The target is the ribonuclease P protein component from Desulfobulbaceae: MQRFGQQNSGRLRKTREFNRVYRNGARLYGKGFTLVYLQDEQSGSRFSASRLGISVPRKVGNAVQRNRIKRIIREAFRLHREVFPQGSDVVFTVRPGFPLTGMQAVRDAVAALTGSGGSR

The starting binder is an antibody Fv: VH: QVQLVQSGAEVKKPGASVKLSCKASGYTFTVDFAHWVRQAPGQSLEWLGWILPELNQTQYSQKFQDRVTITRDTSARTSYMELSSLRSGDTAVYFCARQENKYGSLILDYWGKGTLVTVSS VL: DIQMTQSPDSLAVSLGERATINCKSSQSLEENEFEGFPLAWYQQKPGQPPKVLIYWESTRFSGVPDRFSASGSGTDFTLTISSLQAADVAVYYCHQFDGEYWTFGQGTKVEIK

Folding the sequences together gives this model.
């Protein structure tokens, strides 16, 4: 039972999980998006990878546009986890007029908000 | 108790700069947003910008972005607002205000008393 | 940028009567699932900084008397003082956050008739 629950450990999925982050997390405001993040305050040395939830409301665009936005954000998180809040549940919320068109642009915008990562 | 204590009144000539301070107490300065808002005599409120002190991150209004700079000193729990290239239309009371960085806090819940800046030749 | 337009610019109301202040946004304001509704109302008395009255469109801030209420949706919002008192003589502002910029309405002055 416990061995098989790990496939989605890097992703927030349930409304309850999003709401916990919304209610308790801190905000970083970017251009066309907001990060809300909630750090795990209990684990010291325990392995605790950040998880990502993505919210792209229908008003942002059609399904093709919204899925493309989700894909570049997931790719940025997968490839450049170091620029995102560490040991945290993170919700990436997107607004109409979202200006970022590729994974690298997402990575750079997140790095600017968190004050982390190297150049590029 | 939350308090925001602002620096004293300033008189400036056109073309000069002014740097105002706002010292915070009674809350965790670094994690909440510090806002600056001005009000010319008899006029409406104008938002200038905010700083998140922990990350030294700022956002400025489009109207003022070329002339306003907001900074902080985290050890002094103080935010600063500098306005450059002053003109007579910049005569106003300048307020600092706090926004909590949490759910439901899209408000400026505590304000300083304001600092009068007078720009005259 | 979302523009906020208040009406009237000023109004005079007899003590004990209802005062009604309107605020209109240039674009529909939307509920934000992580912050709630991005509209607030402020009161500013002469010589004082503004004080928050109502946030989330209709929720009174702590210590605000229940004669103050607010409602609205989309682009149209209303602040109501059900029974005006002398202490309510002030300028009232609506205020919004669009995720990037903070915008005030131009204010509505309330006076005793």

The site spans a target helix (T15, F18, N19, Y22, R23), the following strand (A26 to G30), and outlying residues including R95 and L113. Initially, heavy-chain F33 and W50 and light-chain F97 gather around target Y29, while light-chain glutamates pair with target R27, K59 and R95.

Numbering is sequential along each chain, not an antibody scheme, and residues without a heavy-chain or light-chain label are the target's. All structures and outcomes here come from computation, with nothing measured experimentally. Each trial modifies the best design so far, called the baseline.

Trial 1 combines heavy-chain Y103N with light-chain N32L and E33M, and ranks higher, becoming the baseline. Heavy-chain Y103 lies against Y22 and R23, whereas the smaller asparagine only grazes R23 and N24. The methionine gives up the glutamate's hydrogen bond to S55 and brushes Y22 and R27, and light-chain position 32 has no lasting contact either way. The antibody shifts, perhaps into a better fit, but no single substitution can be credited.

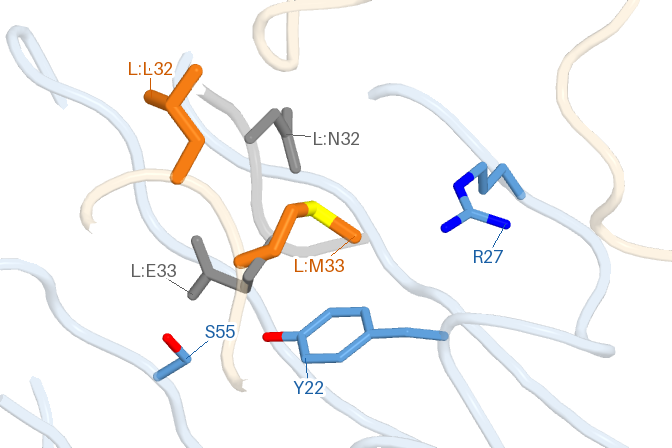
Light-chain E33M and N32L, with old side chains gray, new ones orange, and target Y22, R27 and S55 blue. The close-ups each come from a single predicted structure, whose polar contacts are dashed; the description keeps to bonds found in a majority of the models.

Trial 2 makes heavy-chain F33I and L55M plus light-chain G36D, and predicted binding is much weaker. The isoleucine still meets Y29, the methionine stays loosely near L113, and the aspartate gains a salt bridge to R23. However, light-chain F97 leaves Y29 and heavy-chain N101 stops packing against A26, so a poorer fit along the strand may outweigh the new charge pair.

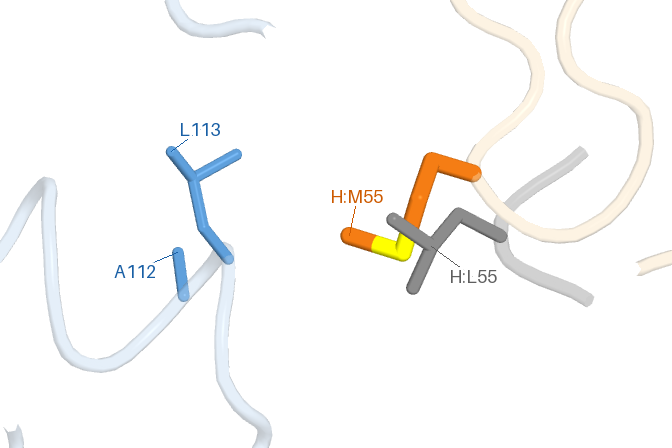
Heavy-chain L55M with target A112 and L113.

Trial 3, heavy-chain L106Y alone, ranks far lower. This CDR-H3 leucine rests against R27, while the tyrosine finds no stable partner. The rigid ring probably cannot fit where leucine meets the long arginine side chain.

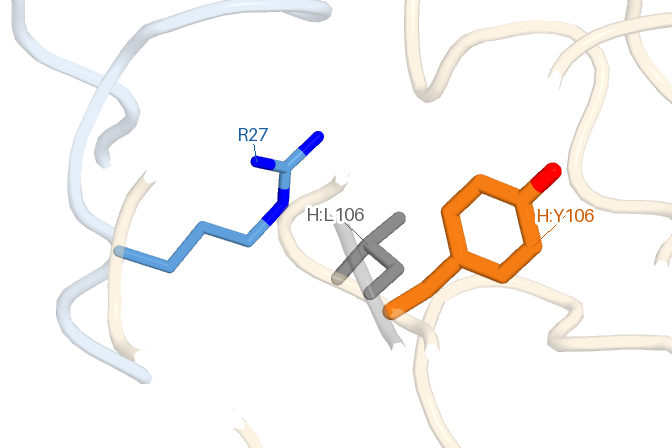
Heavy-chain L106Y with target R27.

In trial 4, heavy-chain K102M comes with light-chain E35H and W56F, and predicted affinity decreases sharply. The methionine settles against A26, but the histidine loses the glutamate's packing and hydrogen bond with N19. The phenylalanine reaches only R23, where tryptophan also covers Y22. A looser hold on the helix is a plausible cause.

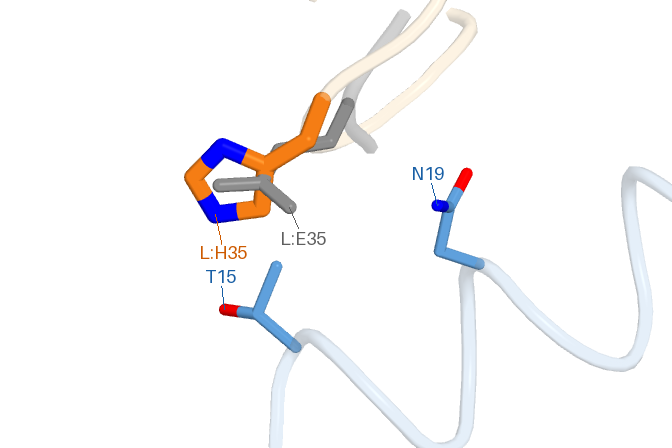
Light-chain E35H with target T15 and N19.

Trial 5 pairs heavy-chain K102Y with light-chain W56D, and the variant is expected to be a much weaker binder. It cannot be placed reliably on the target, so its contacts are unknown. The lysine only skims N24 and A26, which makes losing the tryptophan over Y22 and R23 a reasonable suspect.

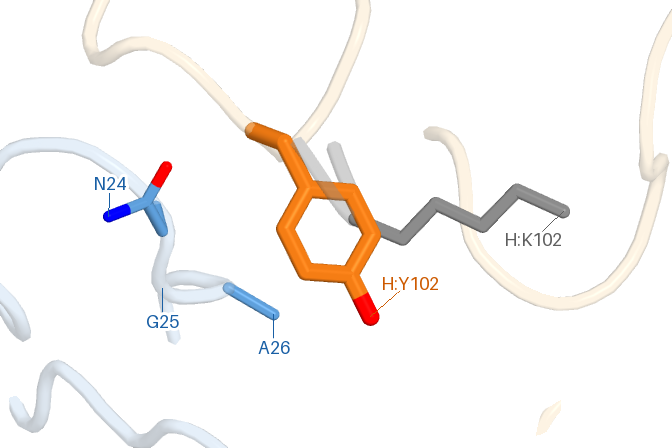
Heavy-chain K102Y with target N24, G25 and A26.

Trial 6 introduces heavy-chain K102R and L106D with light-chain G99N, and ranks far lower. The aspartate trades leucine's packing for a salt bridge to R27 and a hydrogen bond to Y29, while the other new side chains make only glancing contacts. The pose moves and light-chain F97 comes off Y29. The polar gains apparently do not repay the lost packing.

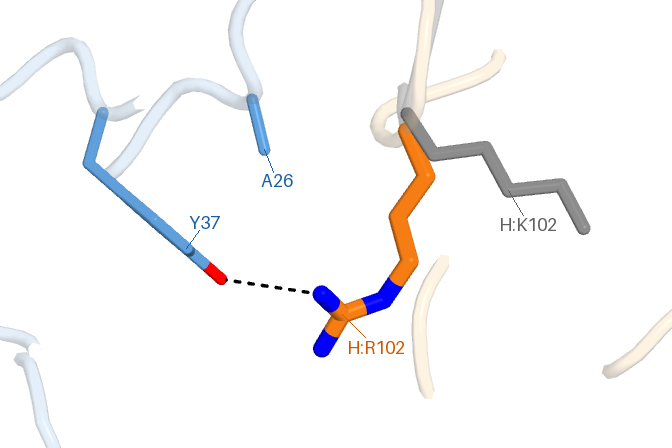
Heavy-chain K102R with target A26 and Y37.

Trial 7, light-chain F34M, leaves predicted binding about the same and is not kept. The CDR-L1 ring's packing against T15, F18 and Y22 gives way to a backbone hydrogen bond with Y22, suggesting some latitude here.

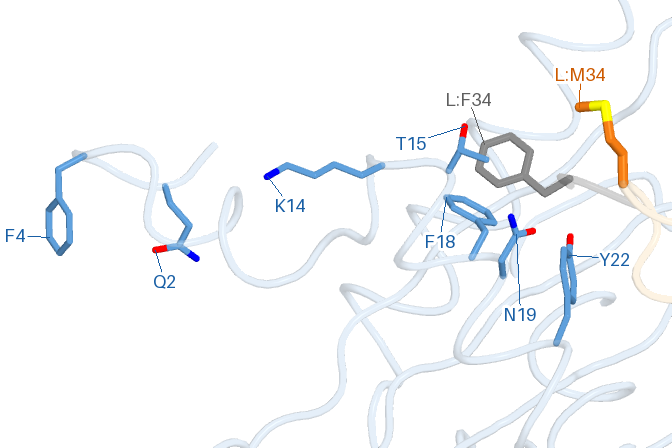
Light-chain F34M with target residues including T15, F18, N19 and Y22.

With heavy-chain G104D in trial 8, predicted affinity decreases greatly. The glycine sits close to Y22 through G25 and to R27, and the variant has no dependable pose. There may be no room for a side chain, or CDR-H3 may need glycine's backbone freedom.

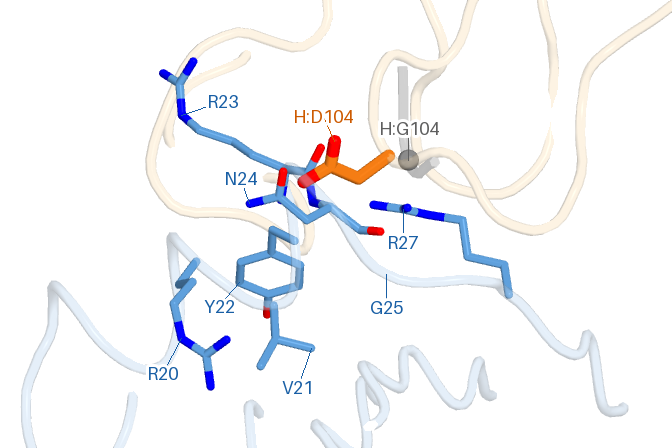
Heavy-chain G104D laid onto the earlier design's pose, with target R20 through G25 and R27.

Trial 9 makes heavy-chain F33Y, and predicted binding is stronger. The CDR-H1 ring stays against Y29, and the tyrosine adds a hydrogen bond to the backbone of R27. Its hydroxyl seems to satisfy an exposed backbone group on the strand without sacrificing packing. This substitution joins the baseline.

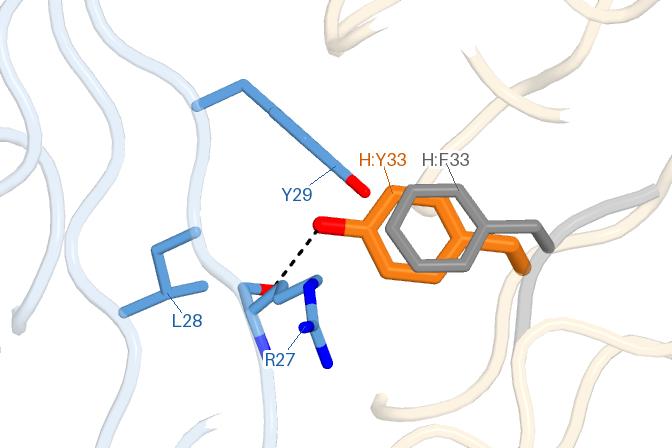
Heavy-chain F33Y with target R27, L28 and Y29.

Trial 10, light-chain F34L and G36D, ranks about level with the baseline, which stays. The leucine loses the ring's contact with Y22 and only brushes T15 and N19, while the aspartate again pairs with R23. The effects may cancel, or both may be small.

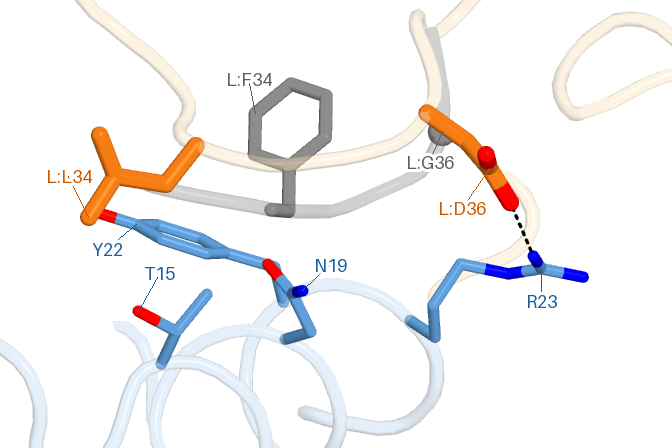
Light-chain F34L and G36D with target T15, N19, Y22 and R23.

Trial 11 combines heavy-chain Y33W and N103S, and predicted binding is weaker. The tryptophan lies against R27 and Y29 but lacks the tyrosine's bond to the backbone, and the serine keeps the same faint contacts with R23 and N24. That points to the missing hydroxyl, in agreement with trial 9.

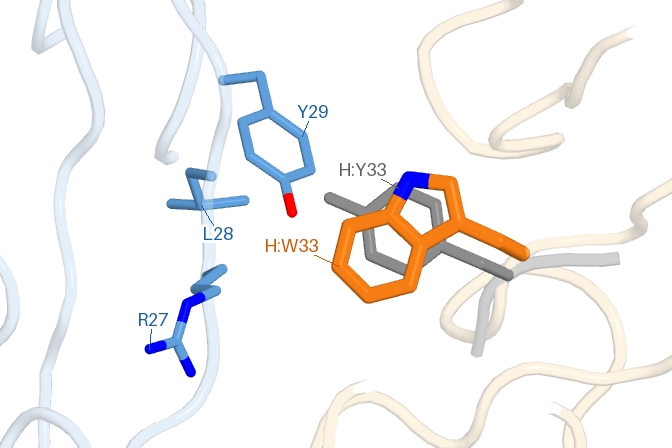
Heavy-chain Y33W with target R27, L28 and Y29.

Trial 12 joins heavy-chain Q57Y to light-chain F34M and ranks far lower. In CDR-H2, the glutamine's hydrogen bond to the Y29 backbone is exchanged for tyrosine packing against L113, and the methionine only grazes N19 and Y22. Since the methionine is neutral in trial 7, on an earlier baseline, replacing the glutamine is the likelier cause.

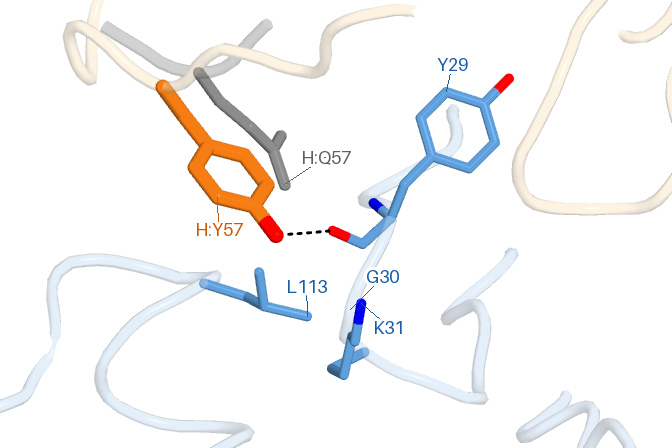
Heavy-chain Q57Y with target Y29, G30, K31 and L113.

Trial 13, heavy-chain L55F, is expected to give a much weaker binder. Leucine contacts L113, and phenylalanine extends this to T114 and G115. The contacts do not explain the drop.

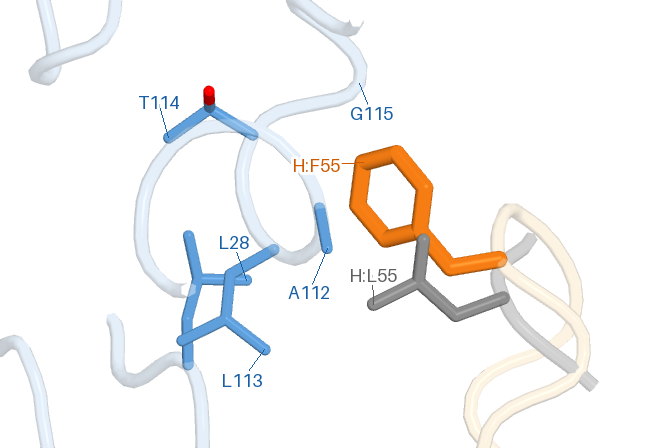
Heavy-chain L55F with target L28 and A112 through G115.

In trial 14, with heavy-chain L52I, N101D and S105R, predicted affinity decreases. The aspartate loses the asparagine's packing against A26 and its hydrogen bond to the R27 backbone, possibly because a carboxylate cannot donate one as an amide can. The isoleucine loses a faint contact with L28, the arginine stays marginal to R23, and heavy-chain L55 slips off L113.

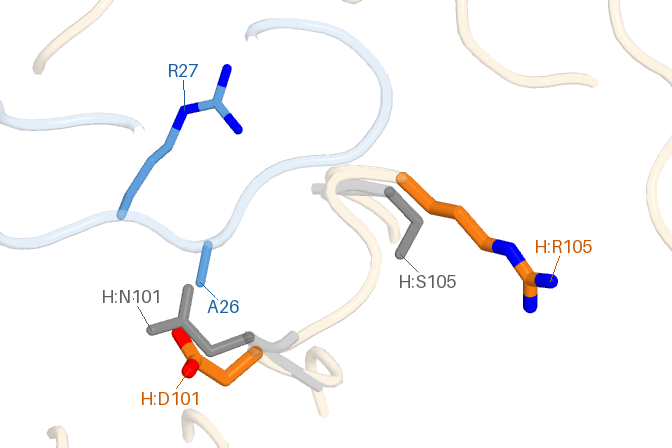
Heavy-chain N101D and S105R with target A26 and R27.

Trial 15 pairs heavy-chain S105R with light-chain G99P, and predicted affinity increases, so both enter the baseline. The CDR-L3 glycine only skims Y29, T34 and R95, whereas proline rests against R95 and hydrogen-bonds to Y29 through its own backbone. The arginine has no persistent contact, so the proline, perhaps by stiffening its loop, is the more likely contributor.

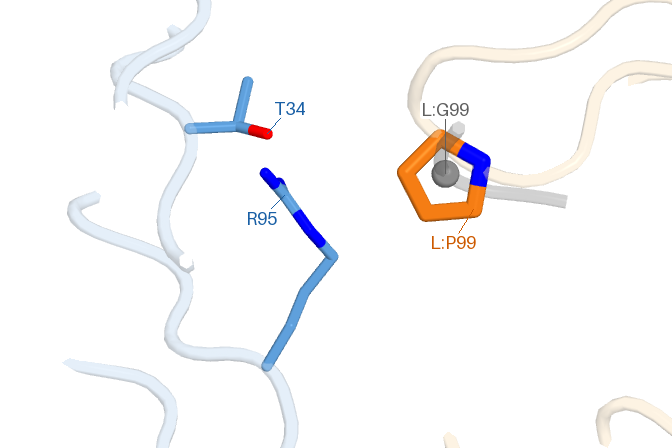
Light-chain G99P with target T34 and R95.

Trial 16, heavy-chain L106M with light-chain P99G, ranks lower. Methionine meets R27 as leucine does. Glycine forms a backbone hydrogen bond to R95 but loses the proline's packing there and its bond to Y29. This supports a role for the proline without isolating it.

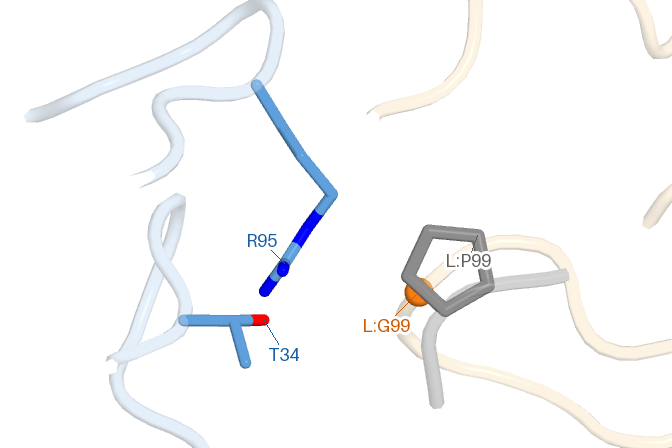
Light-chain P99G with target T34 and R95.

Trial 17 makes heavy-chain Q57W with light-chain F34E and W56D, and predicted binding is far weaker. The antibody adopts a different pose, with the new tryptophan against G30, K31, F33 and A109 and the glutamine's bond to Y29 gone. The glutamate bonds to S55 and the aspartate has no steady partner. Stripping aromatic cover from F18, Y22 and R23 probably contributes.

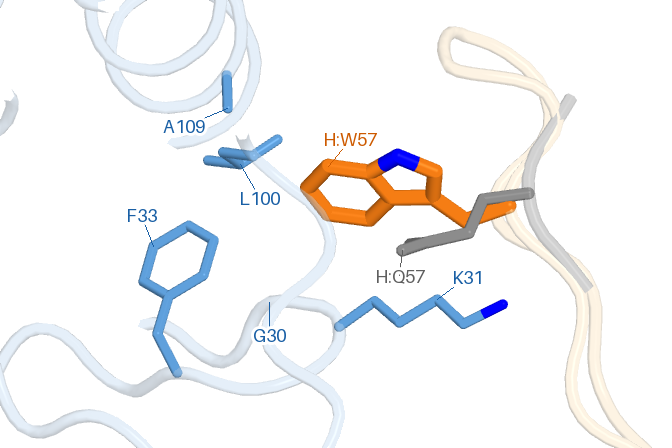
Heavy-chain Q57W, with the old binder laid onto the new pose, and target G30, K31, F33, L100 and A109.

The best design overall comes from trial 15 and ranks far higher than the start. It carries heavy-chain F33Y, Y103N and S105R and light-chain N32L, E33M and G99P: VH: QVQLVQSGAEVKKPGASVKLSCKASGYTFTVDYAHWVRQAPGQSLEWLGWILPELNQTQYSQKFQDRVTITRDTSARTSYMELSSLRSGDTAVYFCARQENKNGRLILDYWGKGTLVTVSS VL: DIQMTQSPDSLAVSLGERATINCKSSQSLEELMFEGFPLAWYQQKPGQPPKVLIYWESTRFSGVPDRFSASGSGTDFTLTISSLQAADVAVYYCHQFDPEYWTFGQGTKVEIK

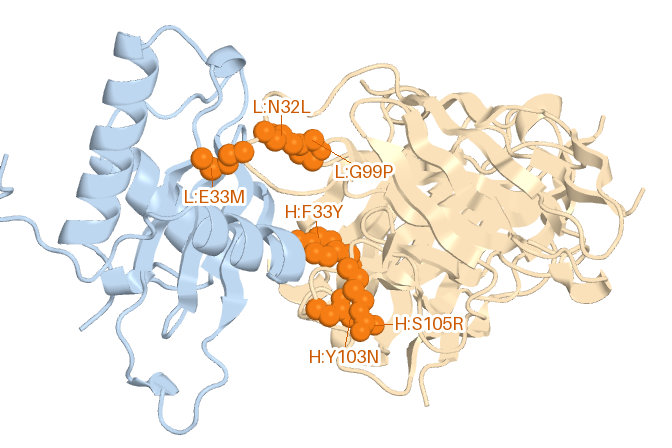
The whole final complex, with the target pale blue, the binder pale orange, and side chains that differ from the start as orange spheres.

Along the target strand, the predictions favor hydrogen bonds to the backbone: heavy-chain Y33 and N101 to R27, and heavy-chain Q57 to Y29. Around these they favor aromatic heavy-chain Y33 and W50 against Y29, and leucines at heavy-chain 55 and 106 against L113 and R27.

On the helix, they favor the large ring of light-chain W56 over Y22 and R23, with light-chain E35 at N19 and hydrophobic light-chain M33 and F34 at F18, the latter position also tolerating methionine. At R95, the preferred arrangement is light-chain P99 for packing beside light-chain E100 for a salt bridge.

They disfavor aromatics at heavy-chain 55 and 106 and aspartate at heavy-chain 104. From combined substitutions only, they also argue against replacing light-chain W56 or giving up the bonds to the strand's backbone. Although the site is rich in arginine, no variant with a new acidic residue ranks higher, so close fit appears to matter more than extra charge pairs.